# Substitutions in a minibinder against an Aneurinibacillus DUF1450 domain-containing protein

Target sequence: MSNKIKVEFCQNNVNRHASSQNALAFVKEHVPEDTVHLVEMKCGGICVACKMSPYALIDKKYVTSLDADEFFQRFKKELEKQTAAATARKAI

Starting binder sequence: SKKKILEIYADRLINAETKEEAKRILREMVRFVKDNGFSEEVVNAVKSDAQDAIEKIEKAKSDSERSKWAVEGAFKIMAEVLKNLN

Modelled complex:
């Protein structure tokens, strides 16, 4: 659907960080396929951040945390926010 | 602690919504490092990282590009600081 939320993960970041792996698995296993367009890219172009911290993009917004243990909660919160915004745009 | 204060700045930088906000936070981080007893080597590295981030942010053509360089700048600066604390 054209109003899907684009969610992007870096393969290198997922390989480095358990929290990124968990976020990717969550999208694959628990988010309806008609809600998100999942992209797994080779490199996101932020090498220092990628090495130090889990990250993802949700509708081109970078989501990350200095505390890796907080990343998954920030990711879910931002995904919920963007999903709600997409629903609001559809209703207009 | 000095580390915690810089982490607060870095988190604000990661979440900055405008070029002006991001650039201001980067300058504040440099000032904090200059004024709070970090070695000259760390100060110079942080100044260099911040200037590079500011230049890239100024040239950014989208909110996504600005966010990209703010995030990378935040982590580069934290990496410099963490080397000194160990």
């Amino acid at each position: 659907m054209s109003n899907k939320i684009k969610v992007e993960f870096c393969q290198n970041n997922v390989n480095r960080h358990a929290s990124s792996q968990n976020a990717l698995a969550f999208v694959k296993e628990h988010v309806p396929e008609d809600t998100v367009h999942l992209v797994e890219m080779k490199c996101g172009g932020i090498c220092v951040a990628c090495k130090m911290s889990p990250y993802a993009l949700i509708d081109k917004k970078y989501v990350t945390s200095l505390d890796a243990d907080e990343f998954f909660q920030r990711f879910k919160k931002e995904l919920e926010k963007q999903t709600a915004a997409a629903t609001a745009r559809k209703a207009i | 602690s000095k580390k915690k204060i810089l982490e607060i700045y870095a988190d604000r930088l990661i979440n900055a919504e405008t070029k002006e906000e991001a650039k201001r936070i980067l300058r504040e981080m440099v000032r904090f490092v200059k004024d709070n007893g970090f070695s000259e080597e760390v100060v110079n590295a942080v100044k260099s990282d911040a200037q590079d981030a500011i230049e890239k942010i100024e040239k950014a053509k989208s909110d996504s590009e600005r966010s990209k360089w703010a995030v990378e700048g935040a982590f580069k600066i934290m990496a410099e600081v963490l080397k000194n604390l160990n």

The 86-residue binder meets the target through two helices. Helix 4 covers a largely hydrophobic stretch, target Gly45 to Ser53, and the strand bearing target Tyr62 and Thr64. Helix 1 reaches target Leu66 and Arg74. All structures and binding effects described here are computational predictions, not measurements. Each trial modifies the reference, the best design so far.

Trial 1. The binder receives glutamate in place of Lys68 and valine in place of Phe75. Lys68 lies against target Gly45, Ile46 and Tyr62, and Phe75 against target Val48, Ala49, Met52, Ser53 and Leu66. The variant's predicted binding falls far short of the reference's. No reliable pose emerges; charge reversal, loss of the ring's packing, or both may be responsible.

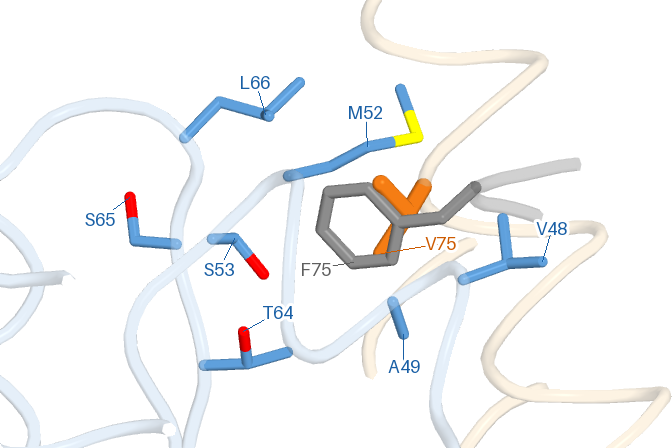
Valine (orange) in place of binder Phe75 (gray), with target Val48, Met52 and Leu66 (blue). In every panel, a dashed line is a polar contact in that particular model; the text follows the consensus of the predictions, so the two can differ.

Trial 2. The binder takes leucine in place of Lys68 and valine in place of Ala79, which contacts target Met52. Predicted affinity decreases sharply. The binder's placement is uncertain, but branched side chains may fit poorly where a flexible lysine and a small alanine sit.

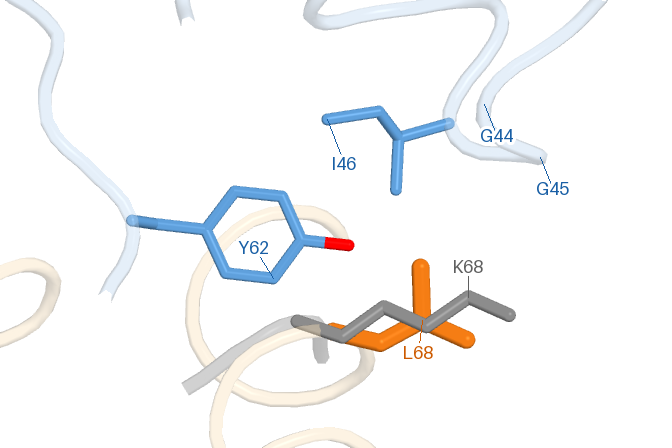
Leucine in place of binder Lys68, with target Gly45, Ile46 and Tyr62.

Trial 3. The binder carries threonine in place of Glu72 and tyrosine in place of Phe75. Glu72 rests on target Ile46 and Val48 and hydrogen-bonds to the backbone of Cys47, Val48 and Ala49. The variant is predicted to engage the target less strongly than the reference does. Tyr75 keeps most ring contacts and hydrogen-bonds to target Thr64, while Thr72 only grazes target Gly45 and Ile46. Threonine probably cannot replace a carboxylate reaching the exposed amides at the start of a target helix.

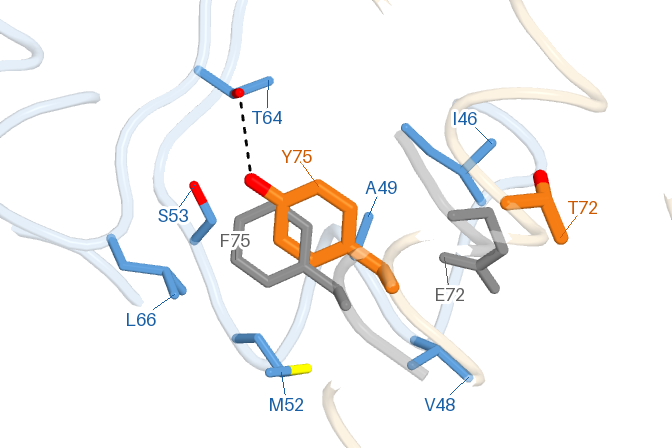
Tyrosine and threonine at binder positions 75 and 72, with target Ile46, Val48 and Thr64.

Trial 4. The binder has tryptophan in place of Ser67, which brushes target Tyr62, and valine in place of the backbone-bonding Glu72. The pair renders it far less potent in modelled binding. No dependable pose results, though valine cannot make glutamate's hydrogen bonds and tryptophan may crowd the strand.

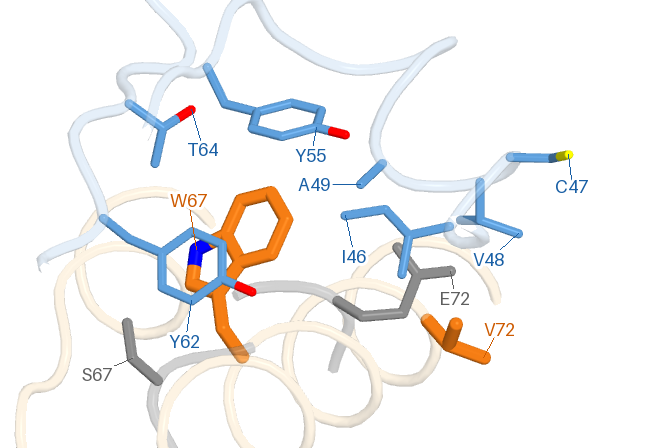
Valine and tryptophan at binder positions 72 and 67, with target Cys47, Val48 and Tyr62.

Trial 5. Helix 1 receives valine in place of Ile14, which contacts target Thr64 and Leu66, and glutamine in place of Asn15, which skims target Arg74. Predicted binding parallels that of the reference, which is retained. Val14 meets target Tyr62 instead, and Gln15 grazes target Lys61. Contacts gained and lost appear to balance.

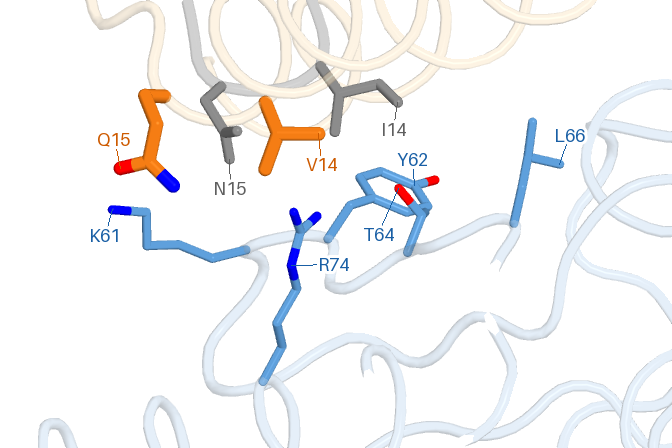
Valine and glutamine at binder positions 14 and 15, with target Lys61, Tyr62 and Thr64.

Trial 6. The binder takes lysine in place of Glu7, at the edge of target Leu66, and histidine in place of Phe75. Predicted affinity increases, and the variant becomes the reference. His75 keeps the phenylalanine's partners and adds a hydrogen bond to target Ser53. Lys7 stays marginal, while binder Met78 settles against target Leu66. A compact polar ring plausibly suits this partly polar patch, although the two substitutions are not separated.

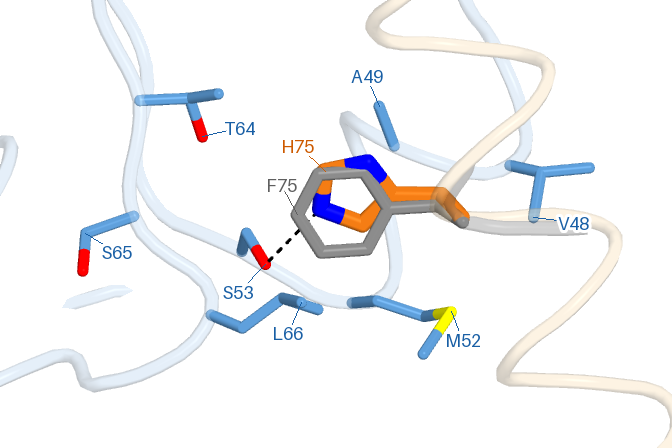
Histidine in place of binder Phe75, with target Val48, Met52 and Ser53.

Trial 7. The binder carries phenylalanine in place of Asn15, leucine in place of Ser64, glycine in place of Glu72 and tryptophan in place of Lys76. Ser64 hydrogen-bonds to the backbone of target Lys60, and Lys76 leans on target Val48. The variant is expected to engage the target far less strongly than the reference does. Phe15, Leu64 and Trp76 all find packing partners, but Gly72 makes no lasting contact. Added hydrophobic surface apparently fails to offset the hydrogen bonds lost at binder positions 64 and 72.

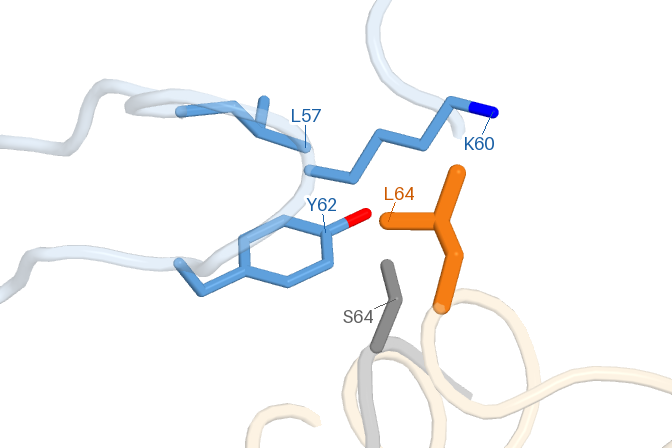
Leucine in place of binder Ser64, with target Leu57, Lys60 and Tyr62.

Trial 8. The binder has serine in place of Ala10, which grazes target Leu66, and tryptophan in place of Ala79, which now only brushes target Val48 and Met52. These render it less potent in predicted binding. Ser10 has no stable contact, and Trp79 lies on target Lys51 and Met52. The bulky ring may shift the binder, since the hydrogen bond to target Lys60 disappears and binder Lys7 nears the like-charged target Arg74.

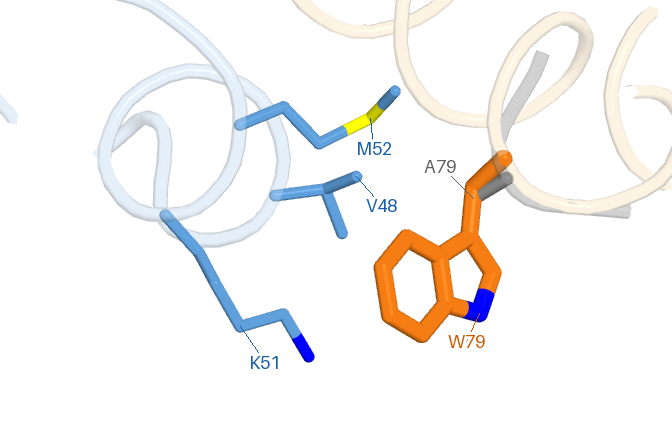
Tryptophan in place of binder Ala79, with target Val48, Lys51 and Met52.

Trial 9. The binder receives leucine in place of Asp11, arginine in place of Glu72, methionine in place of Lys76 and lysine in place of Ala79. Asp11 forms a salt bridge with target Arg74. Computed binding greatly underperforms the reference. Without a trustworthy pose, removal of both acidic anchors is only a plausible cause.

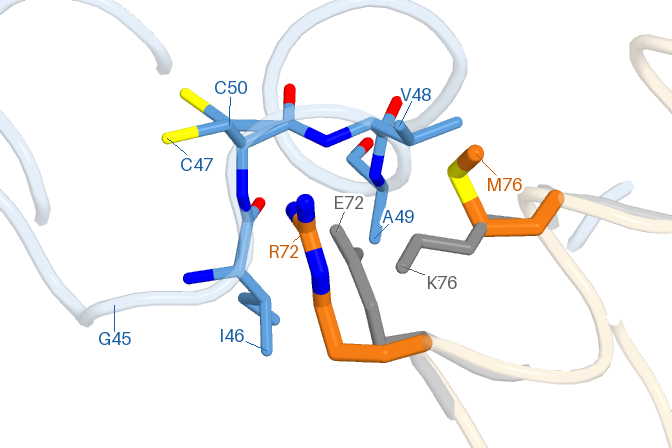
Arginine and methionine at binder positions 72 and 76, overlaid on the reference pose, with target Cys47, Val48 and Ala49.

Trial 10. Helix 4 takes arginine in place of Met78, which rests on target Leu66, and alanine in place of Leu82, which skims target Met52. Predicted affinity drops steeply. The complex has no well-defined arrangement; a charge beside the target leucine may be costly, and alanine may loosen the binder's own packing.

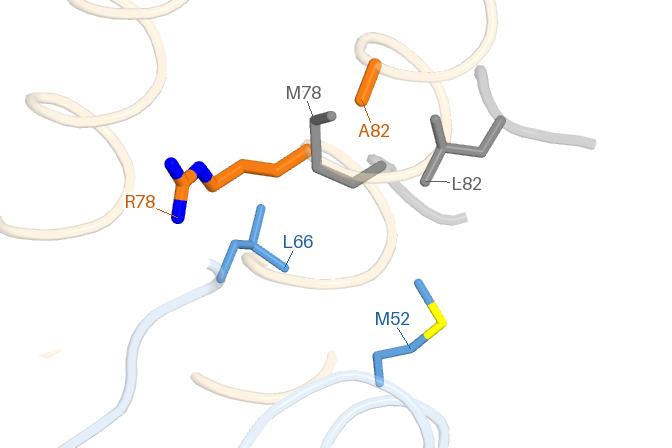
Arginine and alanine at binder positions 78 and 82, with target Met52 and Leu66.

Trial 11. The binder carries glutamine in place of Asn15, near target Arg74, and phenylalanine in place of His75, the partner of target Ser53. The modelled variant engages the target less strongly than the reference does. Gln15 stays peripheral, while Phe75 covers the same patch without the hydrogen bond. This suggests that histidine contributes to the gain in trial 6, though a glutamine effect is not excluded.

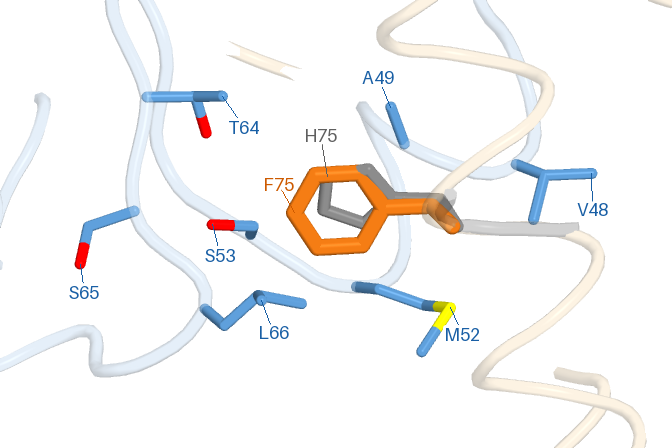
Phenylalanine in place of binder His75, with target Met52, Ser53 and Leu66.

Trial 12. The binder has tryptophan in place of both Asp11 and Met78, the respective partners of target Arg74 and Leu66. The substitutions render it less potent in computed binding. Trp11 lies against Arg74 without a salt bridge, and Trp78 moves to target Met52. The rings seem a poor exchange for charge pairing and a flexible hydrophobic chain, despite a new salt bridge between binder Lys7 and target Asp67.

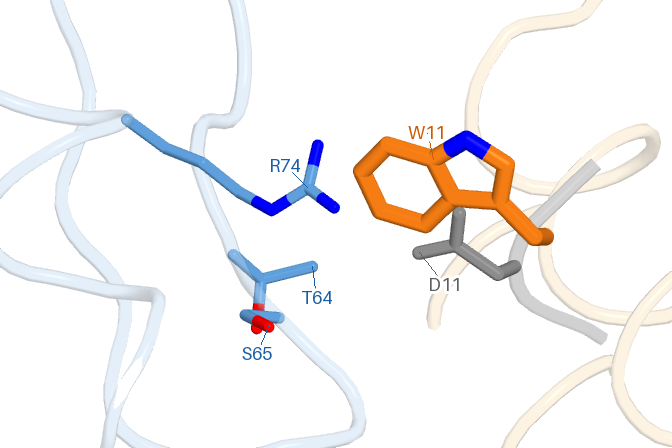
Tryptophan in place of binder Asp11, with target Thr64, Ser65 and Arg74.

Trial 13. Helix 4 receives threonine in place of Ser64, which bonds to target Lys60, and isoleucine in place of Val71, which contacts target Thr64. Predicted binding outperforms the reference, and both substitutions carry forward. Each new residue preserves the old contacts and also reaches target Tyr62. One extra carbon apiece probably improves packing around that ring.

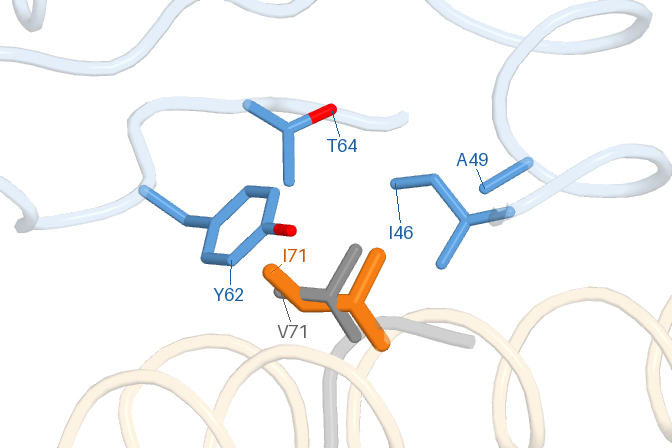
Isoleucine in place of binder Val71, with target Tyr62 and Thr64.

Trial 14. The binder takes valine in place of Ala10, glutamate in place of Asp11, glutamine in place of Asn15 and leucine in place of Met78. Ala10 and Met78 face target Leu66, the others target Arg74. Predicted affinity increases, making this the reference. Binder Lys7, Val10 and Leu78 gather around Leu66 as Ile14 and His75 release it, and Leu78 also meets target Met52. Glu11 keeps the salt bridge, while Gln15 remains marginal. Better hydrophobic fit is a likely reason, but no substitution is isolated.

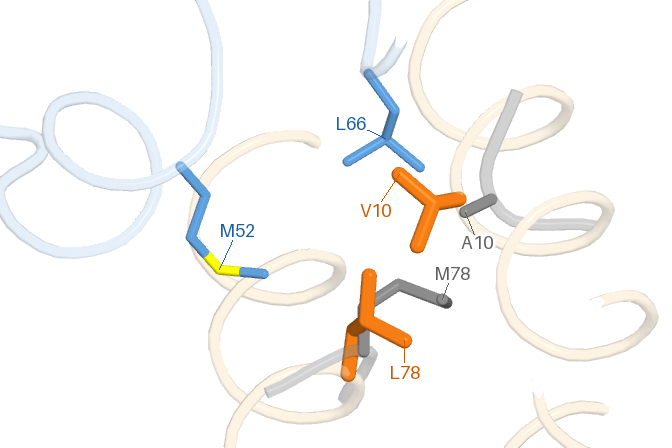
Leucine and valine at binder positions 78 and 10, with target Met52 and Leu66.

Trial 15. The binder carries methionine in place of Ile71, which contacts target Tyr62 and Thr64, and lysine in place of Leu78, which spans target Met52 and Leu66. The variant is predicted to engage the target far less strongly than the reference does. Met71 adds target Tyr55 to its contacts, but Lys78 scarcely reaches Leu66, and binder His75 loses target Ser53. As in trial 10, positive charge at binder position 78 is the likelier cause.

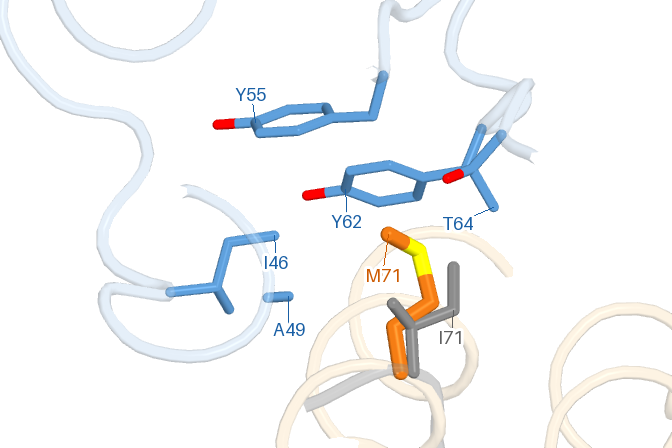
Methionine in place of binder Ile71, with target Tyr55, Tyr62 and Thr64.

Trial 16. The binder has leucine in place of Ile71, against the target strand, and lysine in place of Glu72, at the start of the target helix. The pair renders it far less potent in predicted binding. Leu71 retains both strand contacts, whereas Lys72 merely brushes target Ile46. Lysine cannot accept the backbone hydrogen bonds, which probably explains the loss.

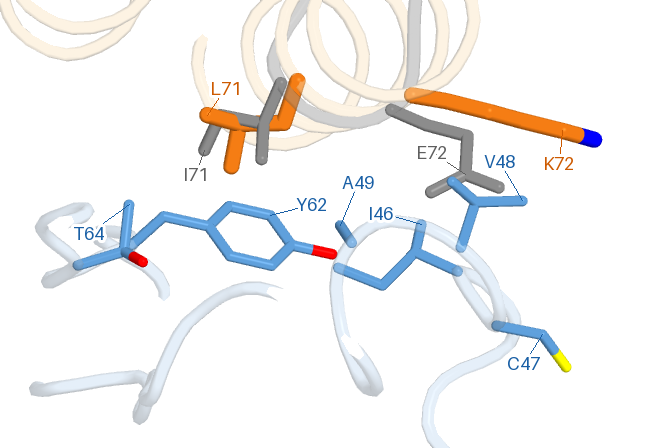
Lysine and leucine at binder positions 72 and 71, with target Ile46, Val48 and Tyr62.

The best design overall comes from trial 14, includes the substitutions of trials 6 and 13, and has a confidently modelled interface. Its predicted binding far exceeds that of the starting design.

Final binder sequence: SKKKILKIYVERLIQAETKEEAKRILREMVRFVKDNGFSEEVVNAVKSDAQDAIEKIEKAKSDTERSKWAIEGAHKILAEVLKNLN

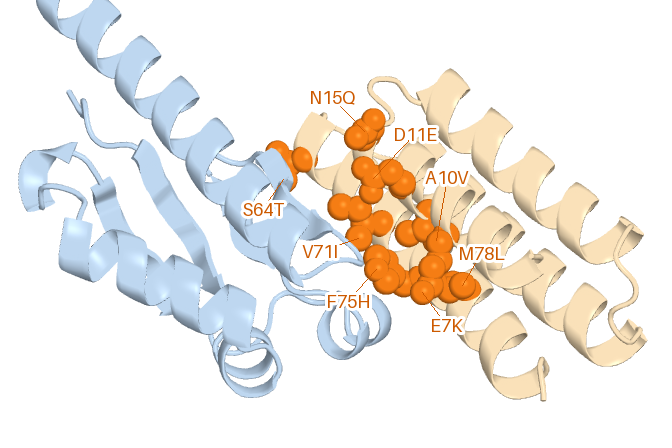
The final complex, with the target pale blue, the binder pale orange and substituted side chains as orange spheres.

The predictions favor a binder with four polar anchors: glutamate at 72 for the target backbone from Cys47 to Ala49, histidine at 75 for target Ser53, a small hydroxyl residue at 64 for the backbone of target Lys60, and an acid at 11 for target Arg74. Around these they favor moderate aliphatic side chains, with Ile71 on target Tyr62 and Thr64, Ile14 on target Thr64, and Val10 and Leu78 on target Leu66. Binder Lys68 and Lys76 lay their long chains against target Ile46 and Val48, respectively. Although substitutions are only tested in combination, the predictions disfavor every variant that replaces binder Glu72 or Lys68, puts positive charge at 78, or adds tryptophan at the interface.